# A nanobody against a Streptomyces ANTAR domain protein

Our target was an ANTAR domain-containing protein from Streptomyces: MHWSTEPARADDVITRVQSVIASKATLEIAKGMIAQYADTTITEAAQLLTAYARQRRLRLTDTVQALVTRGMNPAAVVEAKPRT

Our starting binder was this nanobody: QVQLVESGGGLAQAGGSLRLSCAASGRTDDTKYTAWFRQPPGKEREFVAAGSKSGRKTYYADSVKGRFTISRDNAKNTVYLQMNSLKPEDTAVYYCAATKIYRVREEEDYDYWGQGTQVTVSS

Here is the predicted structure of the unmutated complex.
Amino acid sequence: MHWSTEPARADDVITRVQSVIASKATLEIAKGMIAQYADTTITEAAQLLTAYARQRRLRLTDTVQALVTRGMNPAAVVEAKPRT
Amino acid sequence: QVQLVESGGGLAQAGGSLRLSCAASGRTDDTKYTAWFRQPPGKEREFVAAGSKSGRKTYYADSVKGRFTISRDNAKNTVYLQMNSLKPEDTAVYYCAATKIYRVREEEDYDYWGQGTQVTVSS
Repeated sequence: MHWSTEPARADDVITRVQSVIASKATLEIAKGMIAQYADTTITEAAQLLTAYARQRRLRLTDTVQALVTRGMNPAAVVEAKPRT
Repeated sequence: QVQLVESGGGLAQAGGSLRLSCAASGRTDDTKYTAWFRQPPGKEREFVAAGSKSGRKTYYADSVKGRFTISRDNAKNTVYLQMNSLKPEDTAVYYCAATKIYRVREEEDYDYWGQGTQVTVSS
């Protein structure tokens, strides 16, 4: 019998939900890091993060992970110039 | 529009102190940083110091760290540059400037400028 079990599918759903929650939490931490570094609001910090990722053709989640888990310096986002 | 007016320049002896003031007026709500630049005789204008609106974030050129302090009094809408341990190489016209963005060291990023105040430090 080669039937996949319902536990494997349920486990996949749980994993996807946990990933979404973790990504949202990580984004809020990244916004906080930027807002503190730049001495600005959370709204402005979100705009700085989004502009940075867009200008560099990066996914926002990759930028957030670089900041929160990989030690990226917030100055790189806050003081960024447009890439040529 | 934002208007910036510097004051407090003058003549000082080496080792002395001066305090510059930058009074801001107009629509200052969009400015993020206020900075001091200086232009020594025969040289390009150079960054000196910058401070955020709250005063919590400050930046200094290496040549002035430990000697100059930027501060502000938000009730007076005024930014100060306390210059201690003055040297003859601090002789310059000092300019106050304000920017709407978070890059602070490049003069090209500043939107508003004062007329400048002369500081002369004799040996």

The site comprised the target's helical residues Y37, A38, E44, L48, V78 and E79, and its loop residues D39, T40 and A80 to P82. The binder's CDR2 gathered around D39, while its CDR3 reached toward the hydrophobic patch of A38, L48 and V78 and the neighbouring loop. Numbering runs sequentially along each chain, with no antibody scheme.

Every structure and binding effect here came from computation, and none was measured in a laboratory. We'll compare each mutant with the parent, meaning the best design up to that point.

## The hydrophobic patch and the D39 loop

The first mutant combined Y33->Q and Y102->F. The binder's Y33, in CDR1, only grazed the target's A38, while Y102, in CDR3, lay against A38, T40, L48 and V78 and hydrogen-bonded to T40. The change was predicted to hurt binding, and no reliable bound arrangement emerged. Phenylalanine lacks tyrosine's hydroxyl and glutamine lacks its ring, so either loss could have mattered.

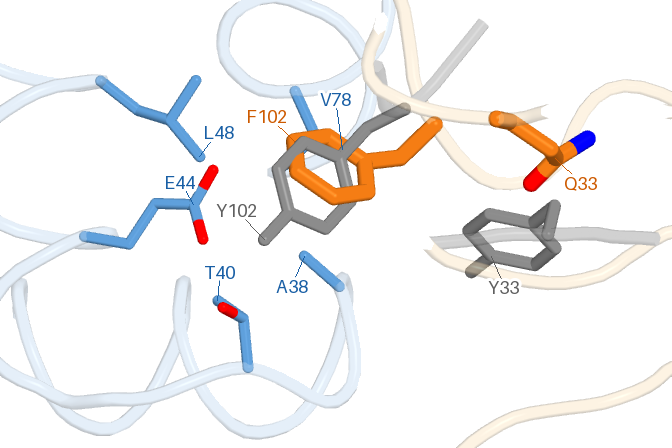
Y102->F and Y33->Q near the target's A38, T40, L48 and V78, with old side chains gray, new ones orange and target residues blue. Only one of the repeated predictions is pictured each time, with dashes for its possible hydrogen bonds; the text follows the consensus of the predictions, so the two can differ.

Next came S54->T and K57->Y, both in CDR2. S54 hydrogen-bonded to the target's D39, and K57 brushed Y37 and D39. When we put these into the binder, predicted affinity fell sharply, and the mutant could not be placed with confidence. Trading a flexible, positive lysine for a bulky ring beside an aspartate may have been costly, but this pair couldn't separate the two effects.

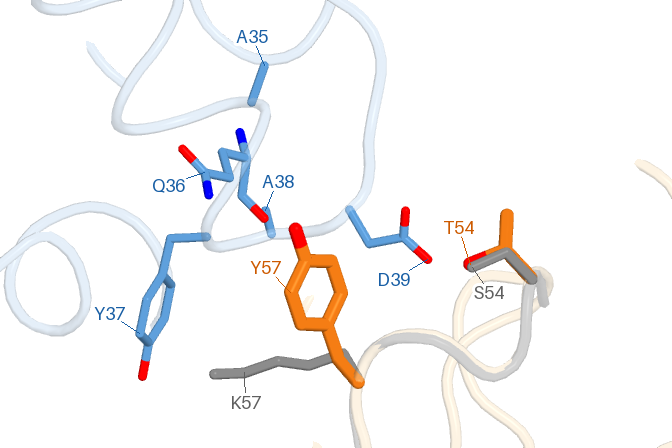
K57->Y and S54->T, laid onto the parent's pose beside the target's Y37, A38 and D39.

Then we had K32->T and S52->R. The binder's K32, in CDR1, made slight contact with the target's E44, while S52, in CDR2, sat against D39 and hydrogen-bonded to it. This mutant was predicted to bind less tightly than the parent, and its position on the target was uncertain. Arginine complements aspartate in charge but may have been too long for a serine's place. The lost lysine could also have contributed.

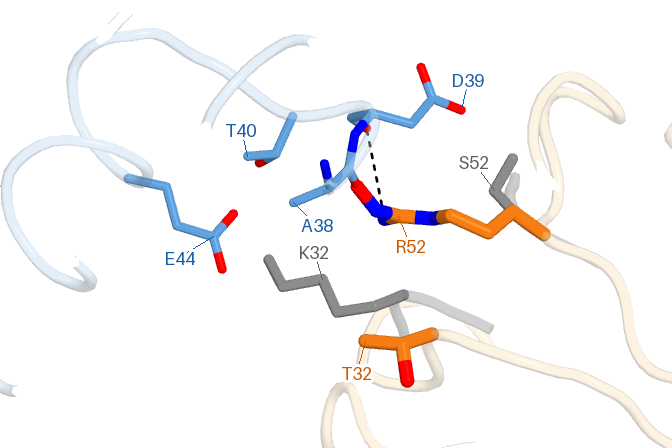
S52->R and K32->T with the target's A38, D39, T40 and E44.

Y102->F returned, now with R103->I. Y102 covered the hydrophobic patch and bonded to T40, while its neighbour R103 lay along the target's E79 and K81 and hydrogen-bonded to the backbone of A80. With both introduced into the parent, modelled binding was greatly weakened, leaving no dependable pose. Neither new side chain can form a hydrogen bond, which suggested a cause without assigning it to either position.

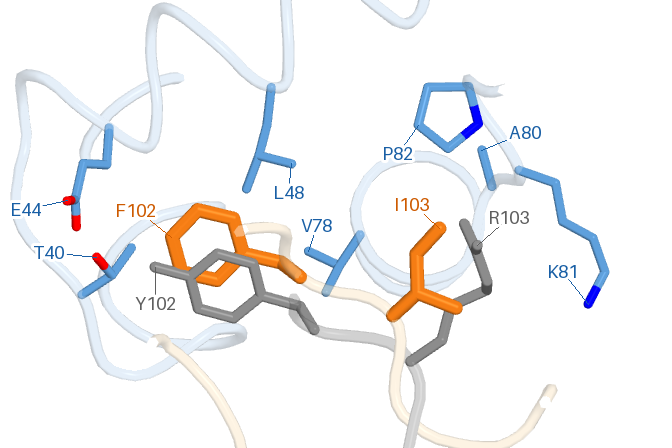
Y102->F and R103->I among the target's T40, L48, V78, A80 and K81.

## The edges of CDR3 and the contacts of CDR2

The binder's I101, in CDR3, had no lasting contact with the target. With I101->T, the modelled complex seemed more tightly bound. Threonine made no lasting contact either, so the contacts didn't explain the gain, though a smaller, more polar residue may have suited the loop carrying Y102 and R103. This mutant became the parent.

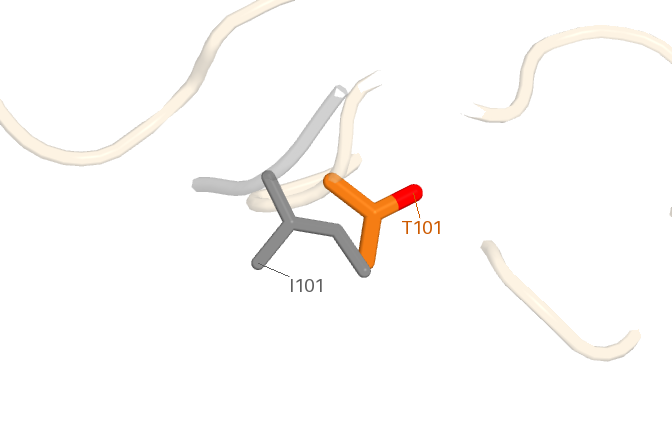
I101->T, with no target residue close enough to be drawn.

Back in CDR2, S52->T altered a serine that touched and hydrogen-bonded to the target's D39. The change was predicted to be about neutral for binding. Threonine kept both interactions, so its extra methyl group apparently fitted without adding much. We stayed with the parent.

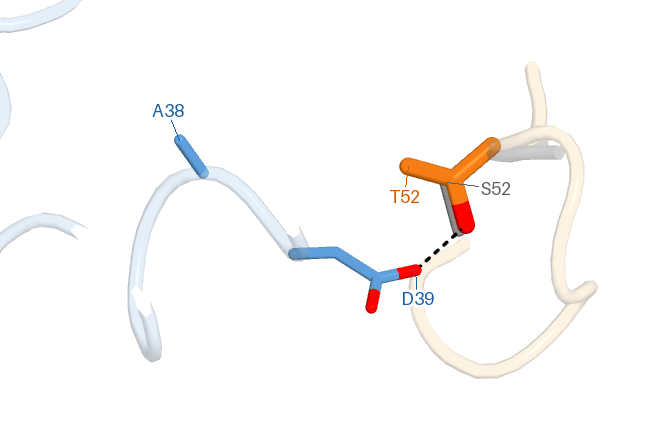
S52->T beside the target's A38 and D39.

E108->S removed a negative charge from CDR3, at a position with no persistent target contact. When we put it into the binder, predicted affinity held roughly level. Serine didn't engage the target either, which probably explained the small effect, and the parent kept E108.

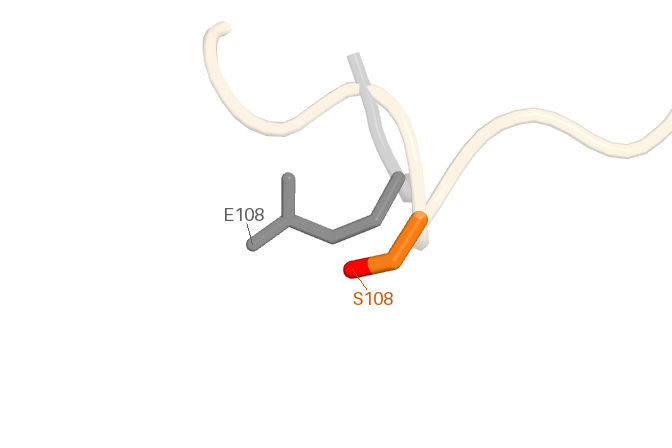
E108->S, with no target residue within drawing range.

The next mutant paired Y33->F with S54->T. The binder's Y33 skimmed the target's A38, and S54 hydrogen-bonded to D39. This mutant was predicted to bind more tightly than the parent. F33 still only skimmed A38, while T54 kept the hydrogen bond and also nestled against D39. Elsewhere, the binder's E108 gained a salt bridge to the target's K81.

The closer fit around D39 may have helped, but neither replacement was tested alone. Threonine was evidently acceptable here, which cast suspicion on K57->Y in the earlier pair. Both replacements were carried forward.

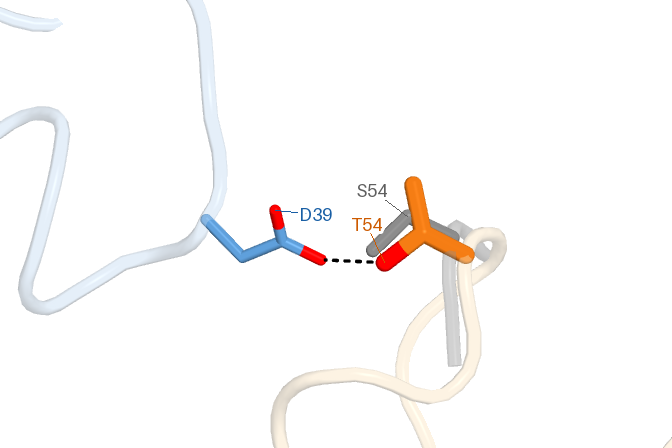
S54->T next to the target's D39.

In this new parent, the binder's K57 rested on the target's Y37, and K57->R kept its positive charge. When it was introduced, predicted binding was greatly weakened. Yet R57 touched both Y37 and D39 and hydrogen-bonded to the Y37 backbone, while the E108 bridge to K81 disappeared. These contacts didn't readily explain so large a drop. Perhaps this position disliked broad side chains, which would also fit the tyrosine mutant.

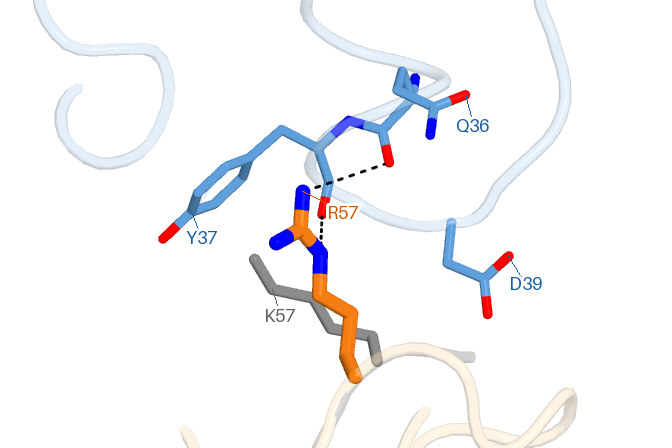
K57->R alongside the target's Q36, Y37 and D39.

## From the K81 loop across to D39

Now consider Y102->H with E108->Y. In the parent, Y102 contacted the target's A38, T40, E44, L48 and V78 and hydrogen-bonded to T40, while E108 paired with K81. With these replacements, the modelled complex seemed much more loosely bound.

H102 stayed on A38, L48 and V78 but left T40 and hydrogen-bonded to E44. Y108 lay against K81, with a hydrogen bond in place of the salt bridge. Elsewhere in the binder, K32 gained a salt bridge to E44, K57 shifted from Y37 to D39, and S52 fitted less closely against D39. A smaller, more polar ring may have covered the hydrophobic patch less well, although Y108 could have shared the blame.

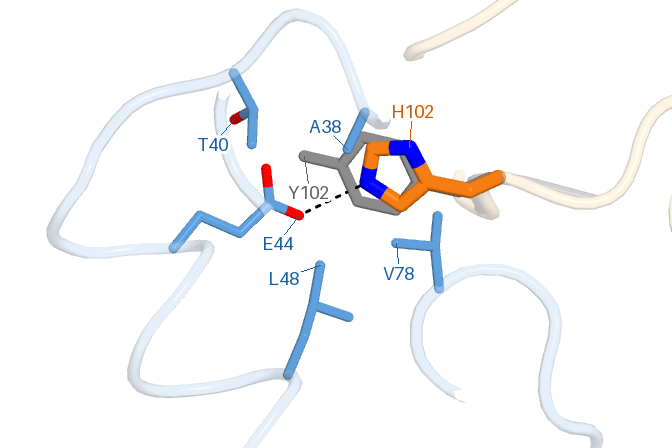
Y102->H amid the target's A38, T40, E44, L48 and V78.

S52->N revisited the serine that sat against the target's D39 and hydrogen-bonded to it. The change was predicted to help binding. N52 kept the hydrogen bond but lost the close packing, while the binder's Y102 drew away from T40 and its E108 lost the bridge to K81. The amide may have offered better bonding geometry than the hydroxyl of serine or threonine, though the contacts alone didn't account for the gain. This became the parent, so that salt bridge was apparently dispensable.

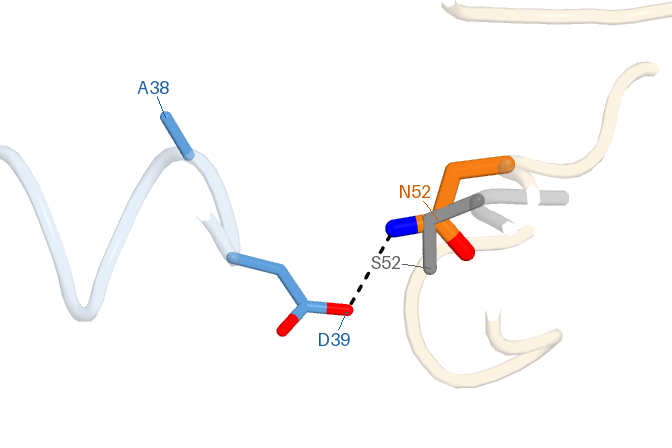
S52->N by the target's A38 and D39.

R103->Y replaced the arginine that lay along the target's E79 and K81 and bonded to the A80 backbone. When we put it into the binder, predicted affinity fell. Y103 still touched E79 and K81, but the backbone hydrogen bond was gone. The binder's Y59 now touched and hydrogen-bonded to E79, and its D109 formed a salt bridge with K81, apparently without compensating. Arginine's hydrogen bond, and perhaps its charge near E79, seemed to matter more.

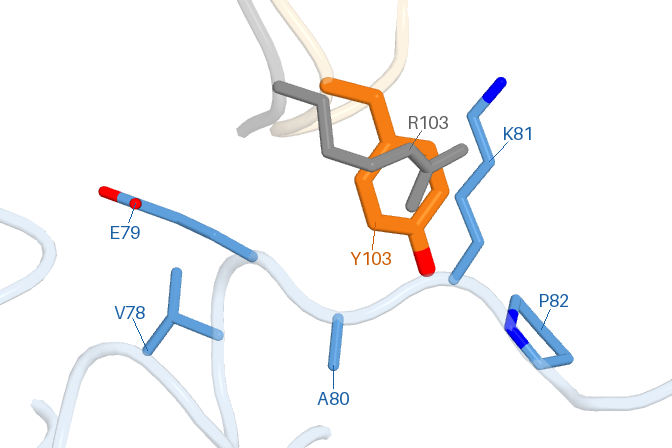
R103->Y along the target's E79, A80, K81 and P82.

D30->R reversed a charge in CDR1, at a residue with no consistent target contact. This mutant was predicted to bind about as tightly as the parent. R30 also stayed clear of the target, which probably explained the result, and a new salt bridge from the binder's K32 to the target's E44 brought no evident benefit. The parent kept D30.

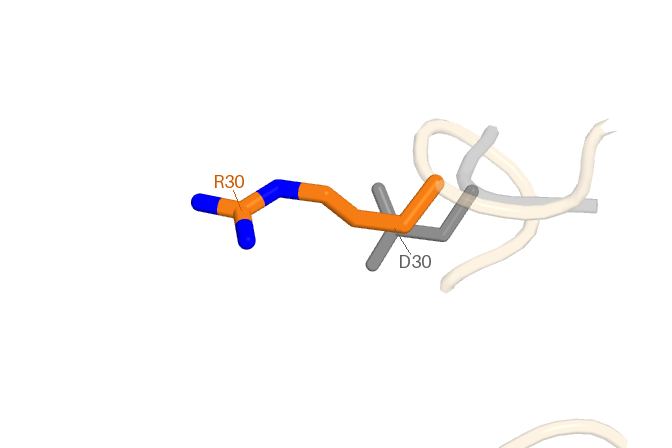
D30->R, with no target residue near enough to show.

T54->V swapped a hydroxyl for a methyl group in a residue that both touched and hydrogen-bonded to the target's D39. When it was introduced into the parent, modelled binding was weakened. V54 lost the hydrogen bond and made only glancing contact with D39. Because valine and threonine have nearly the same shape, this comparison pointed to the hydroxyl, which serine also supplied, as the useful feature.

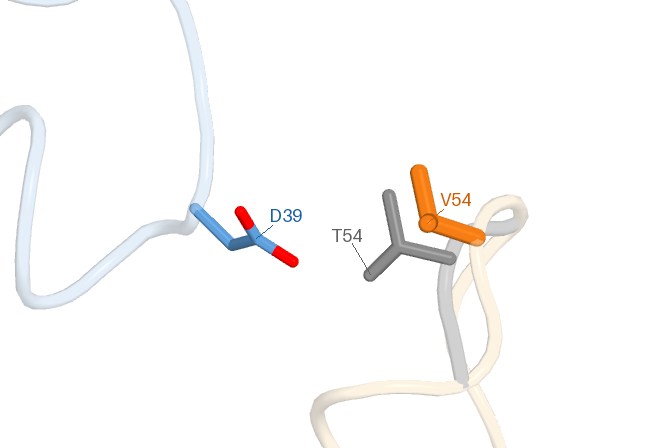
T54->V facing the target's D39.

## Y102 and the CDR2 loop

The next pair was N52->K and Y102->I. N52 hydrogen-bonded to the target's D39, and Y102 lay on A38, L48 and V78. With both replaced, the complex seemed far more loosely bound in the prediction, and no trustworthy pose emerged. Lysine, like arginine before it, may have been too long for position 52, and isoleucine lacks the ring's flat face. Either could have been responsible.

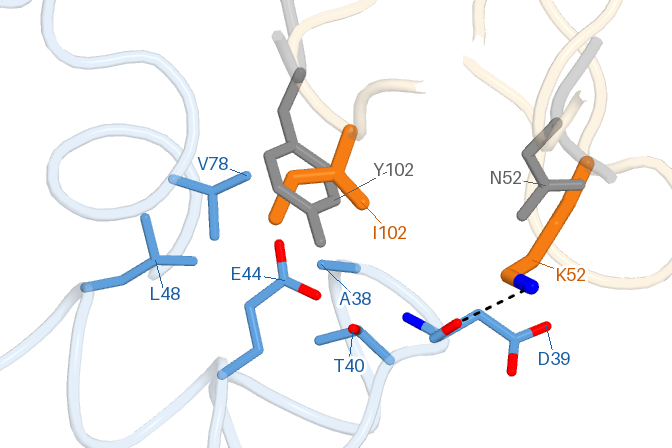
Y102->I and N52->K near the target's A38, D39, L48 and V78.

Y59->I came with Y102->N. The binder's Y59, in CDR2, lightly touched the target's Y37 and E79, while Y102 spanned the hydrophobic patch. The change was predicted to hurt binding. I59 had no lasting contact, and N102 reached only V78, although the K32 bridge to E44 reappeared. Uncovering A38 and L48 was a plausible cause, but we couldn't rule out position 59.

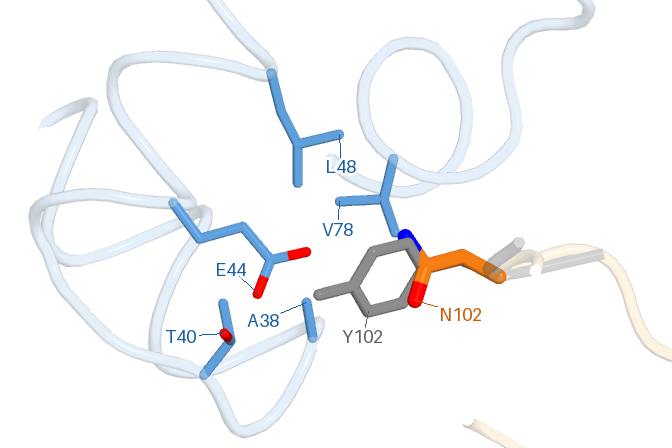
Y102->N with the target's A38, L48 and V78.

Y102->N was also paired with R56->G. Y102 covered the same patch, and R56, in CDR2, leaned on the target's D39 and formed a salt bridge with it. When we put these into the binder, predicted affinity fell steeply, and the placement became unreliable. Glycine removes the charged side chain and loosens the backbone. The larger drop than in the previous mutant suggested that R56 mattered, though it was never changed alone.

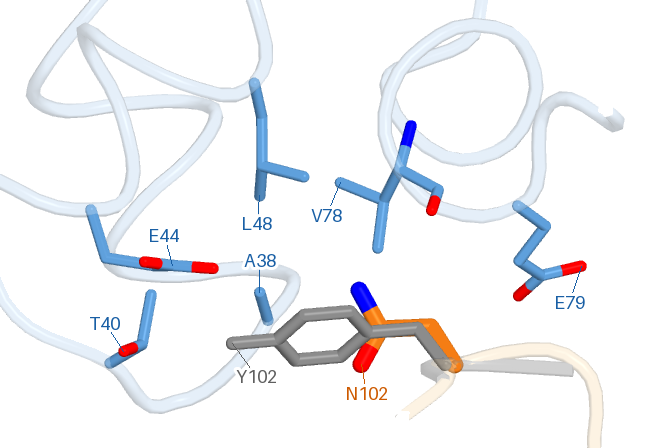
Y102->N, laid onto the parent's pose near the target's A38, L48 and V78.

Y102->R, on its own, replaced the ring lying on the target's A38, L48 and V78. This mutant was predicted to bind far less tightly than the parent, with no convincing bound arrangement. A flexible, charged side chain was probably a poor match for that nonpolar surface, even with E44 and E79 nearby.

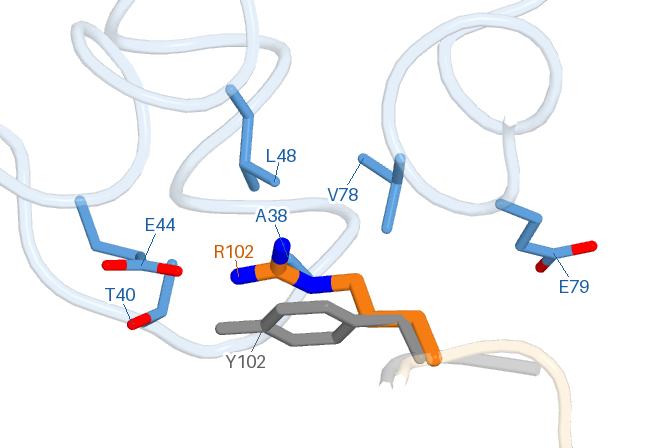
Y102->R, overlaid on the parent's pose among the target's A38, E44, L48, V78 and E79.

## What this target wants

The best design carried Y33->F, S52->N, S54->T and I101->T. It was predicted to bind far better than the start, with a confidently modelled interface.

Its sequence was: QVQLVESGGGLAQAGGSLRLSCAASGRTDDTKFTAWFRQPPGKEREFVAAGNKTGRKTYYADSVKGRFTISRDNAKNTVYLQMNSLKPEDTAVYYCAATKTYRVREEEDYDYWGQGTQVTVSS

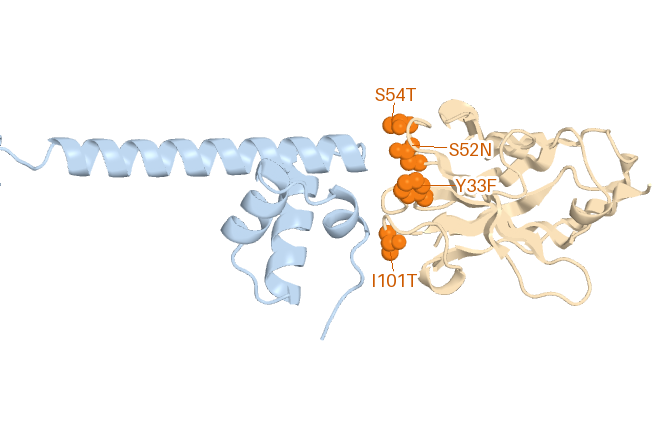
The whole final complex, with the target pale blue, the binder pale orange and side chains that differ from the start as orange spheres.

The predictions favored surrounding the target's D39 with compact hydrogen-bond donors and a nearby positive charge. In the binder, that meant asparagine at 52, a hydroxyl at 54, here from threonine, and arginine at 56. Lysine suited 57, where it ended up touching D39 and bonding to the Y37 backbone.

In CDR3, they favored tyrosine at 102, over the target's A38, L48 and V78. Every mutant that replaced it fared worse, although only arginine was tested alone. They also favored arginine at 103, reaching along E79 and K81 to the A80 backbone, and threonine at 101, for reasons the contacts didn't reveal.

They argued against a nonpolar residue at 54, arginine at 57 or 102, and tyrosine at 103. Less certainly, since the evidence came from paired replacements, they discouraged long basic side chains at 52, tyrosine at 57 and glycine at 56. Extra salt bridges to E44 or K81 were no dependable sign of progress. What the predictions favored was well-fitted polar groups around D39, an aromatic cover for the hydrophobic patch, and a hydrogen bond to the backbone beside it.